Interviewer: An asparagine on one of the target's helices sits amid a tyrosine and two leucines, a polar spot in an oily patch. The target is a response regulator from Runella, possibly just one domain, and the binder is a nanobody.

Target: MKNEKVNIFYIDDDADDRMLFEEALAEVDKSIALTALEDADELLYILDNPPPVPYLIFVDLNMPRKNGYQLLKEIKSNQSFRRFPVLILTTSAEEEAIENARLLGANAFITKPSNFASLKAILNKCLKLDWNIASPHGFVIGAN

Starting nanobody: EVQLVESGGGLVQAGGSLRLSCVASGIFFDDDFLAWYRQPPGNERDWVATILEDGSVYADSVKGRFTVSRDNAKNTLYLQMNSLEPEDTATYYCWDFDYEIWGQGTLVTVSS

Folding the sequences together gives this model.
Amino acid sequence: MKNEKVNIFYIDDDADDRMLFEEALAEVDKSIALTALEDADELLYILDNPPPVPYLIFVDLNMPRKNGYQLLKEIKSNQSFRRFPVLILTTSAEEEAIENARLLGANAFITKPSNFASLKAILNKCLKLDWNIASPHGFVIGAN
Amino acid sequence: EVQLVESGGGLVQAGGSLRLSCVASGIFFDDDFLAWYRQPPGNERDWVATILEDGSVYADSVKGRFTVSRDNAKNTLYLQMNSLEPEDTATYYCWDFDYEIWGQGTLVTVSS
């Protein structure tokens, strides 16, 4: 029996996307804890006082008030938080978004898939990778 | 209050070079996440290059020809443009991701 609980954070202001992510994650592995948040400052507050340590942090780029770039920059510039793997999960597939995320220190870039099965496949792939090595997969992780 | 002002644009022949500057007032760039964009005549604004501290990334269309750099002592962002092509003709804009502000732009015209 494993004593260690895997904890996933997902930050996205879109309630439908949060619901789909939660459902897909539960179908991949029901034992995984999910903390789904709609606000970037709420995430930063939780990270500063974290009872559970995140295994992976998924971040959407397009959010109000503090967007995913600003959030990513704050996570990766903080000595305590920069060790957490941050995966961008966003609708954009633009060259700019990918390269800016890479420059800011994201661990991977994922364009939101168009269907539920692809979302599950992506989550399963991300959970199987060893994020303790510098480049466990190519930076862009595709569903298509 | 807070302003970004681009300069250094002008008319240049294909194959030529220009250096653009973006000077901030009302803020210090420090470690801000900064970018250059360009808007060709009649088209939407395109990303050119981004710099964070000493790291930089470039659009494929300008890689190897353009270099972004910064001089925090002068509170200035630079874009060195070499081997200019007519397709580089655009109004060039400075963007600060941390303050979410644009400059007013500087026109670059590359003639054949």
């Amino acid at each position: 029996m494993k004593n260690e609980k895997v904890n996933i954070f997902y930050i996205d202001d879109d309630a439908d996307d949060r619901m789909l992510f939660e459902e897909a994650l539960a179908e991949v592995d029901k034992s995984i804890a999910l903390t789904a948040l709609e606000d970037a400052d709420e995430l930063l507050y939780i990270l500063d006082n974290p009872p559970p340590v995140p295994y992976l942090i998924f971040v959407d780029l397009n959010m109000p008030r503090k967007n995913g770039y600003q959030l990513l920059k704050e996570i990766k510039s903080n000595q305590s938080f920069r060790r957490f793997p941050v995966l961008i999960l966003t609708t954009s597939a633009e060259e700019e978004a990918i390269e800016n995320a890479r420059l800011l220190g994201a661990n991977a870039f994922i364009t939101k898939p168009s269907n539920f099965a692809s979302l599950k496949a992506i989550l399963n792939k991300c959970l199987k990778l060893d994020w303790n090595i510098a480049s466990p997969h190519g930076f862009v992780i595709g569903a298509n | 209050e807070v302003q970004l002002v681009e300069s250094g644009g002008g008319l240049v022949q294909a194959g030529g070079s220009l250096r653009l500057s973006c000077v901030a007032s009302g803020i210090f760039f420090d470690d801000d996440f900064l970018a250059w964009y360009r808007q060709p005549p009649g088209n939407e604004r395109d990303w050119v290059a981004t710099i964070l501290e000493d790291g930089s990334v470039y659009a494929d269309s300008v890689k190897g020809r353009f270099t972004v750099s910064r001089d925090n002592a002068k509170n200035t962002l630079y874009l060195q443009m070499n081997s200019l092509e007519p397709e580089d003709t655009a109004t060039y804009y400075c963007w600060d991701f941390d303050y979410e502000i644009w400059g007013q732009g500087t026109l670059v015209t590359v003639s054949s």

How do they meet?

Designer: That asparagine is Asn100, numbering sequentially along each chain, the nanobody included. The nanobody's CDR loops cover it and the target's Tyr69, Lys73, Leu103 and Leu104, while framework residues meet Glu95, Glu96 and Glu99. Every structure and binding effect here is computed, not measured.

Interviewer: Round one makes the binder changes F33L, A59N, D98A and E100L. Phe33 in CDR1 rests on the target's Tyr69, Asn100, Leu103 and Leu104, and Ala59 grazes its Glu95. In CDR3, Asp98 forms a salt bridge with the target's Lys73, and Glu100 hydrogen-bonds to its Asn67. Does the binder attach better?

Designer: No, it is predicted to attach less well, and no reliable pose emerges. Shrinking a central side chain while removing polar partners may cost too much, but the effects can't be separated.

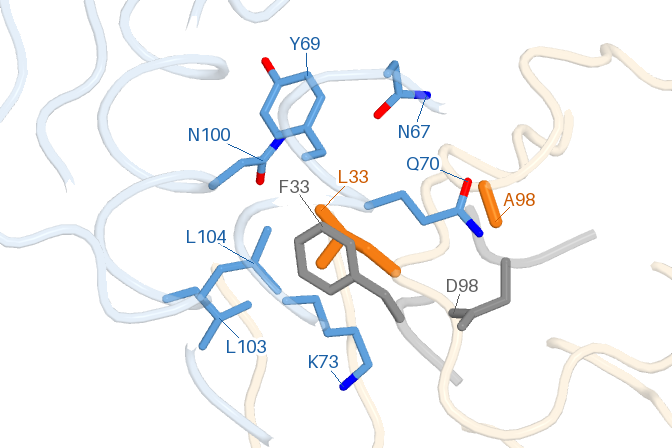
F33L and D98A near the target's Tyr69, Lys73 and Asn100, with old side chains gray, new ones orange and target residues blue. Only one of the repeated predictions is pictured each time, with dashes for its possible hydrogen bonds; some don't hold up in repeat predictions, and the text doesn't count them.

Interviewer: Next come F33E, G55S, A59V and D98L. Phe33, Ala59 and Asp98 sit as before, and Gly55 in CDR2 brushes the target's Leu103. How would you characterise the outcome?

Designer: Greatly impaired predicted binding, with no dependable placement. A charge on the oily patch is a plausible culprit, as is the missing partner for Lys73.

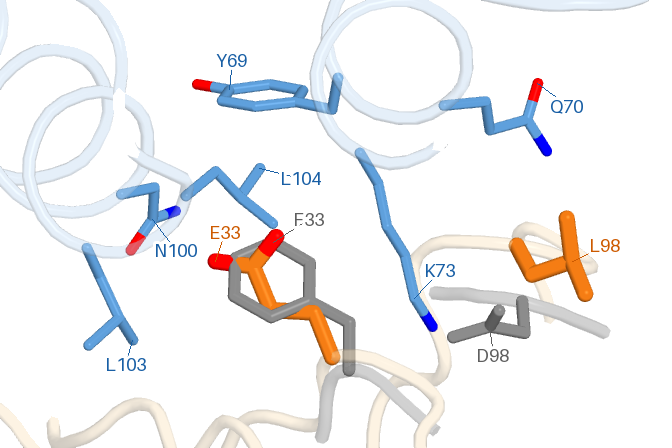
F33E and D98L beside the target's Tyr69, Lys73 and Leu104.

Interviewer: Round three tries S56A and F97Y. Ser56 skims the target's Leu103, and Phe97 in CDR3 lies against its Tyr69. Is that an upgrade?

Designer: Yes, a predicted upgrade, and it becomes the current lead. Tyr97 keeps the Tyr69 contact and adds hydrogen bonds to the target's Glu96 and Asn100, plus a backbone one to Gln70. Ala56 still only skims Leu103. The added hydroxyl probably matters most, though neither change is tested alone.

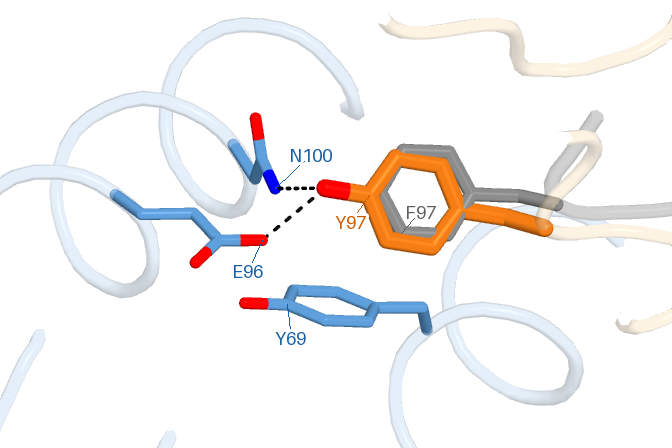
F97Y with the target's Tyr69, Glu96 and Asn100.

Interviewer: On that lead, take F33W, T50E, D98E and E100T. Thr50 in CDR2 hydrogen-bonds to the target's Asn100 and touches Leu103. Phe33 covers the oily patch, Asp98 meets the target's Lys73 and Gln70, and Glu100 reaches its Asn67. Does it hold on better?

Designer: No, it is expected to hold far less well, and the pose is uncertain. Larger side chains at 33 and 50 may crowd the centre of the site.

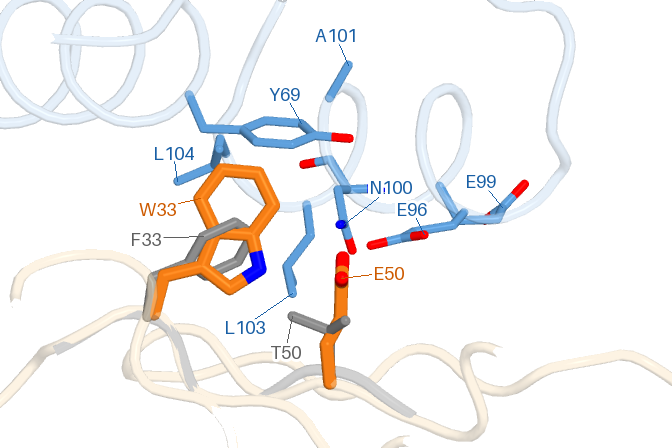
F33W and T50E overlaid on the earlier pose, near the target's Tyr69, Asn100 and Leu103.

Interviewer: What is the effect of G55D and V57I? Gly55 is just within reach of the target's Leu103, and Val57 nestles against Glu99 and Leu103.

Designer: Impaired binding, by prediction. Both new residues keep the same partners, so the contacts don't explain the loss.

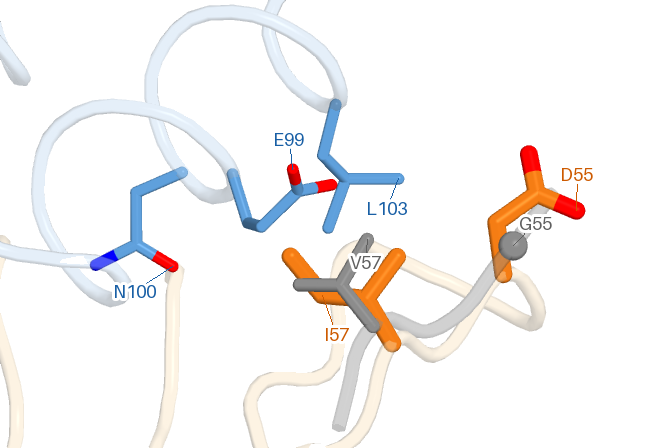
V57I and G55D by the target's Glu99 and Leu103.

Interviewer: Round six combines F33I, I51P, Y58V and Y97D. Phe33 is on the oily patch, Ile51 and Tyr58 lightly touch the target's Leu103 and Glu95 respectively, and Tyr97 engages Tyr69, Gln70, Glu96 and Asn100. An upgrade?

Designer: No, a large predicted downgrade, without a trustworthy pose. Asp97 would replace a ring with a negative charge near the target's Glu96, and proline may distort the strand entering CDR2.

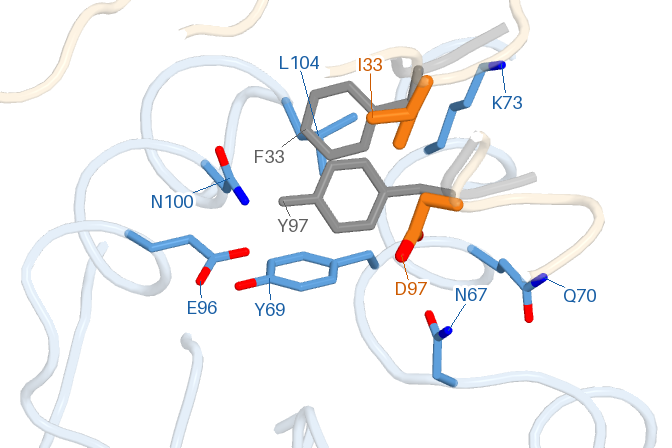
F33I and Y97D overlaid on the earlier pose, near the target's Tyr69, Glu96 and Asn100.

Interviewer: Now T50Y and A59N. Thr50 contacts the target's Asn100 and Leu103, while Ala59 hardly reaches Glu95. Does attachment improve?

Designer: No, the computed attachment is much poorer, and the binder finds no convincing position. A ring may not fit where the small threonine does, although Asn59 could contribute.

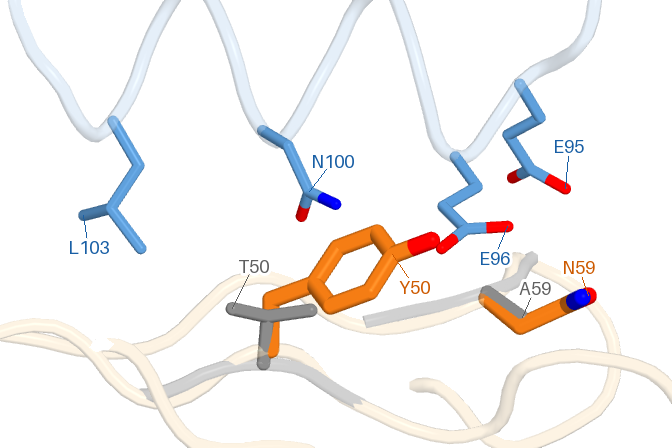
T50Y and A59N overlaid on the earlier pose, near the target's Glu95, Asn100 and Leu103.

Interviewer: How does binding respond to L52S and Y97L? Leu52 in CDR2 leans on the target's Leu103 and Leu104, and Tyr97 lies on Tyr69, bonding to Gln70, Glu96 and Asn100.

Designer: Predicted binding is severely impaired, with the pose left in doubt. Serine offers the leucines little cover, and Leu97 has no hydroxyl, so two footholds probably weaken together.

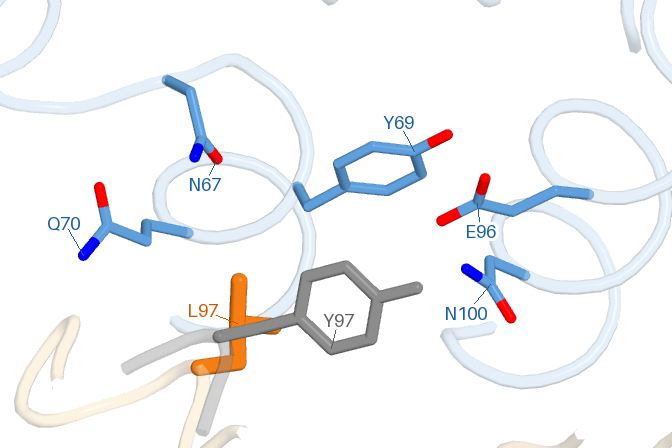
Y97L near the target's Tyr69, Glu96 and Asn100.

Interviewer: Round nine brings F29L, D30E, F33M and L52Y. Phe29 and Asp30 in CDR1 have no lasting target contact. Phe33 touches the target's Tyr69, Asn100 and both leucines, and Leu52 shares those leucines. Is this a step up?

Designer: Yes, a predicted step up, and all these changes enter the current lead. Met33 touches just Asn100 and Leu104, while Tyr52 covers both leucines and reaches Lys73. Leu29 and Glu30 stay off the target. The binder loses Asp31's salt bridge to Lys73, Asp98's backbone bond to Gln70 and Glu100's bond to Asn67. A flexible methionine beside a broad ring may fit well enough to compensate, but no single change can take the credit.

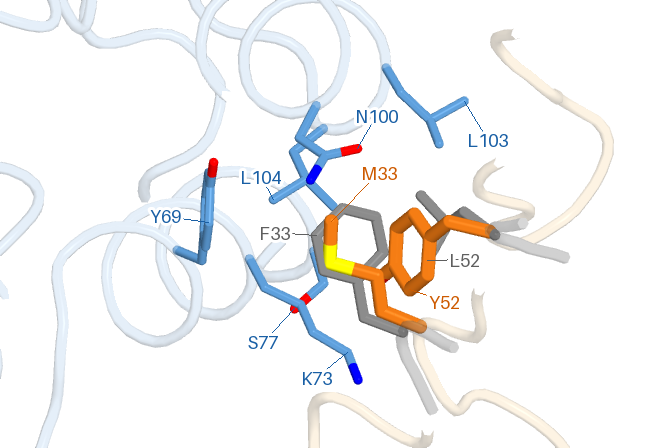
F33M and L52Y with the target's Lys73, Asn100, Leu103 and Leu104.

Interviewer: Then E53D in CDR2 and Y99N in CDR3, where neither old residue keeps in contact with the target. Does the binder attach better?

Designer: Yes, it is predicted to, and both changes join the current lead. Neither new residue makes steady contact either. An effect on loop shape is possible, but the interface offers no explanation.

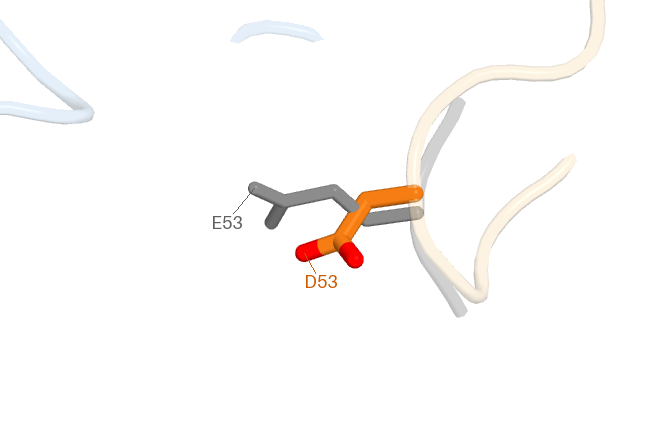
E53D, with no target residue close enough to be drawn.

Interviewer: Characterise Y52D with Y97R. Tyr52 lies over the target's Lys73, Leu103 and Leu104, and Tyr97 meets Tyr69, Glu96 and Asn100.

Designer: Heavily impaired binding is predicted, and no clear pose forms. The new charges might seem to complement Lys73 and Glu96, but they probably can't replace the rings' packing.

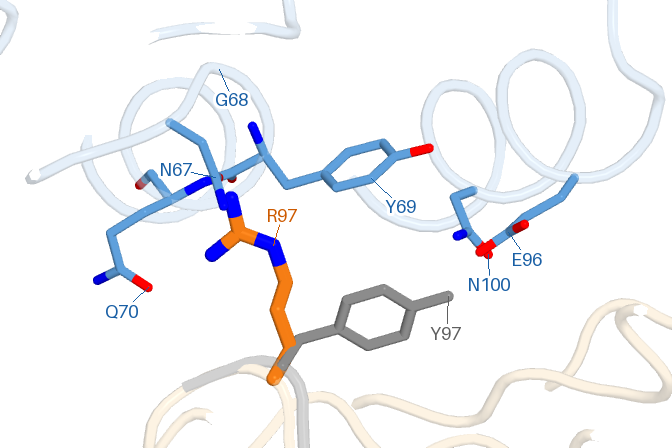
Y97R overlaid on the earlier pose, near the target's Tyr69, Glu96 and Asn100.

Interviewer: Round twelve is I51V and G55R, both at positions that only brush the target's Leu103. An upgrade on the current lead?

Designer: No, a sideways move in the prediction, so the lead stays. Val51 still brushes Leu103, and Arg55 hydrogen-bonds to that leucine's backbone. A bond at the rim may gain little because water competes for it.

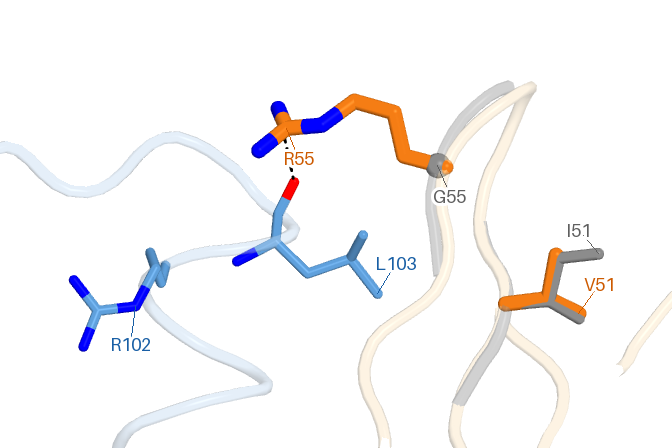
G55R and I51V beside the target's Arg102 and Leu103.

Interviewer: Consider T50F and Y52Q. Thr50 bonds to the target's Asn100 and touches Leu103, and Tyr52 spans Lys73 and the leucines. Does it attach better?

Designer: No, far less well by prediction, with no credible pose. Phe50 adds bulk and can't supply threonine's hydrogen bond, while Gln52 probably covers the leucines poorly.

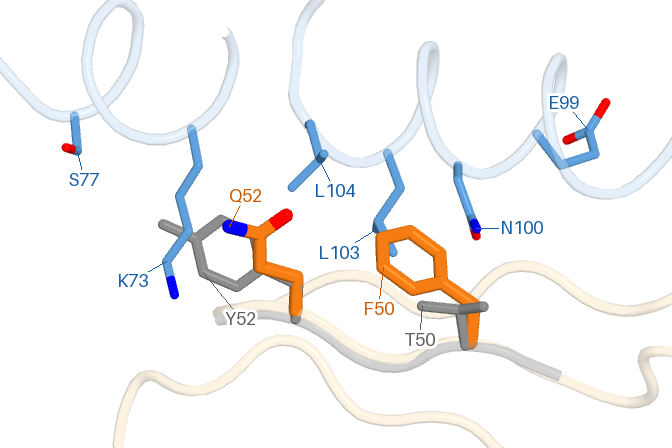
Y52Q and T50F overlaid on the earlier pose, near the target's Lys73, Asn100, Leu103 and Leu104.

Interviewer: What comes of M33I and D98Q? Met33 sits on the target's Asn100 and Leu104, and Asp98 pairs with Lys73.

Designer: Impaired predicted binding. Ile33 touches Tyr69, Lys73 and Leu104 but leaves Asn100. Gln98 rests against Lys73 and makes a backbone hydrogen bond to Gln70, but the salt bridge is gone. The new contacts apparently don't repay the losses.

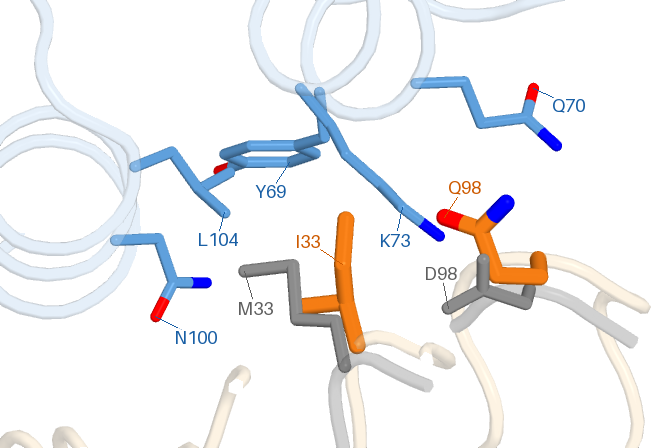
M33I and D98Q with the target's Tyr69, Gln70, Lys73 and Leu104.

Interviewer: Round fifteen pairs I51L with V57F. Ile51 grazes the target's Leu103, and Val57 fits against Glu99 and Leu103. Is it an upgrade?

Designer: No, a steep predicted downgrade, and the placement is unreliable. Together with the Ile57 variant, it suggests little spare room at 57, though both carry a second change.

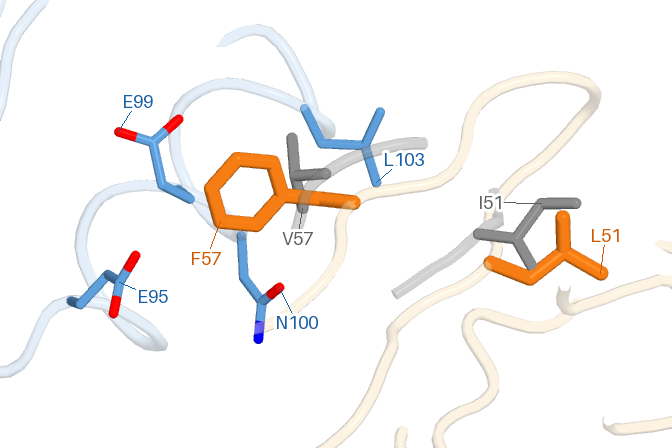
V57F and I51L near the target's Glu99 and Leu103.

Interviewer: Which design comes out best overall?

Designer: The lead from round ten, carrying F29L, D30E, F33M, L52Y, E53D, S56A, F97Y and Y99N. It is predicted to bind far better than the start, with a confidently modelled interface.

Final nanobody: EVQLVESGGGLVQAGGSLRLSCVASGIFLEDDMLAWYRQPPGNERDWVATIYDDGAVYADSVKGRFTVSRDNAKNTLYLQMNSLEPEDTATYYCWDYDNEIWGQGTLVTVSS

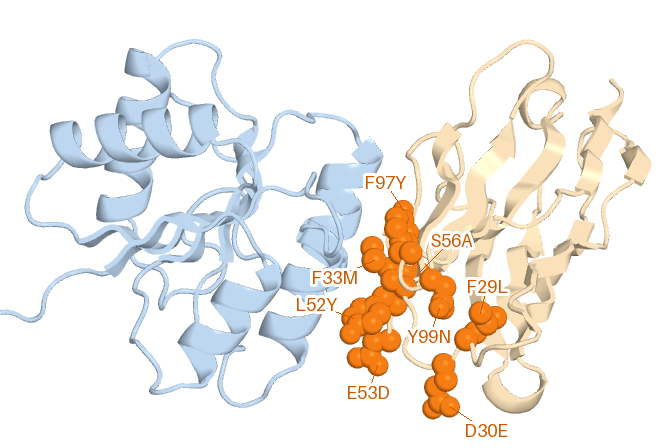
The final complex, with the target pale blue, the binder pale orange and side chains that differ from the start as orange spheres.

Interviewer: So what does this target want from a binder?

Designer: The predictions favor nonpolar cover for its Leu103 and Leu104, with well-placed polar partners alongside. On the binder, that means flexible Met33, aromatic Tyr52 and compact Val57. Small Thr50 hydrogen-bonds to the target's Asn100, Tyr97 combines a ring for Tyr69 with a hydroxyl for Glu96 and Asn100, and Asp98 answers Lys73, helped by Asp31's backbone. The framework's Tyr37, Trp47 and Asp60 meet the target's glutamates, but are never varied.

The predictions discourage extra bulk at 50 or 57, charge at 33, small or polar replacements for the ring at 52, and giving up Tyr97 or Asp98. Since every round combines changes, these preferences remain inferences.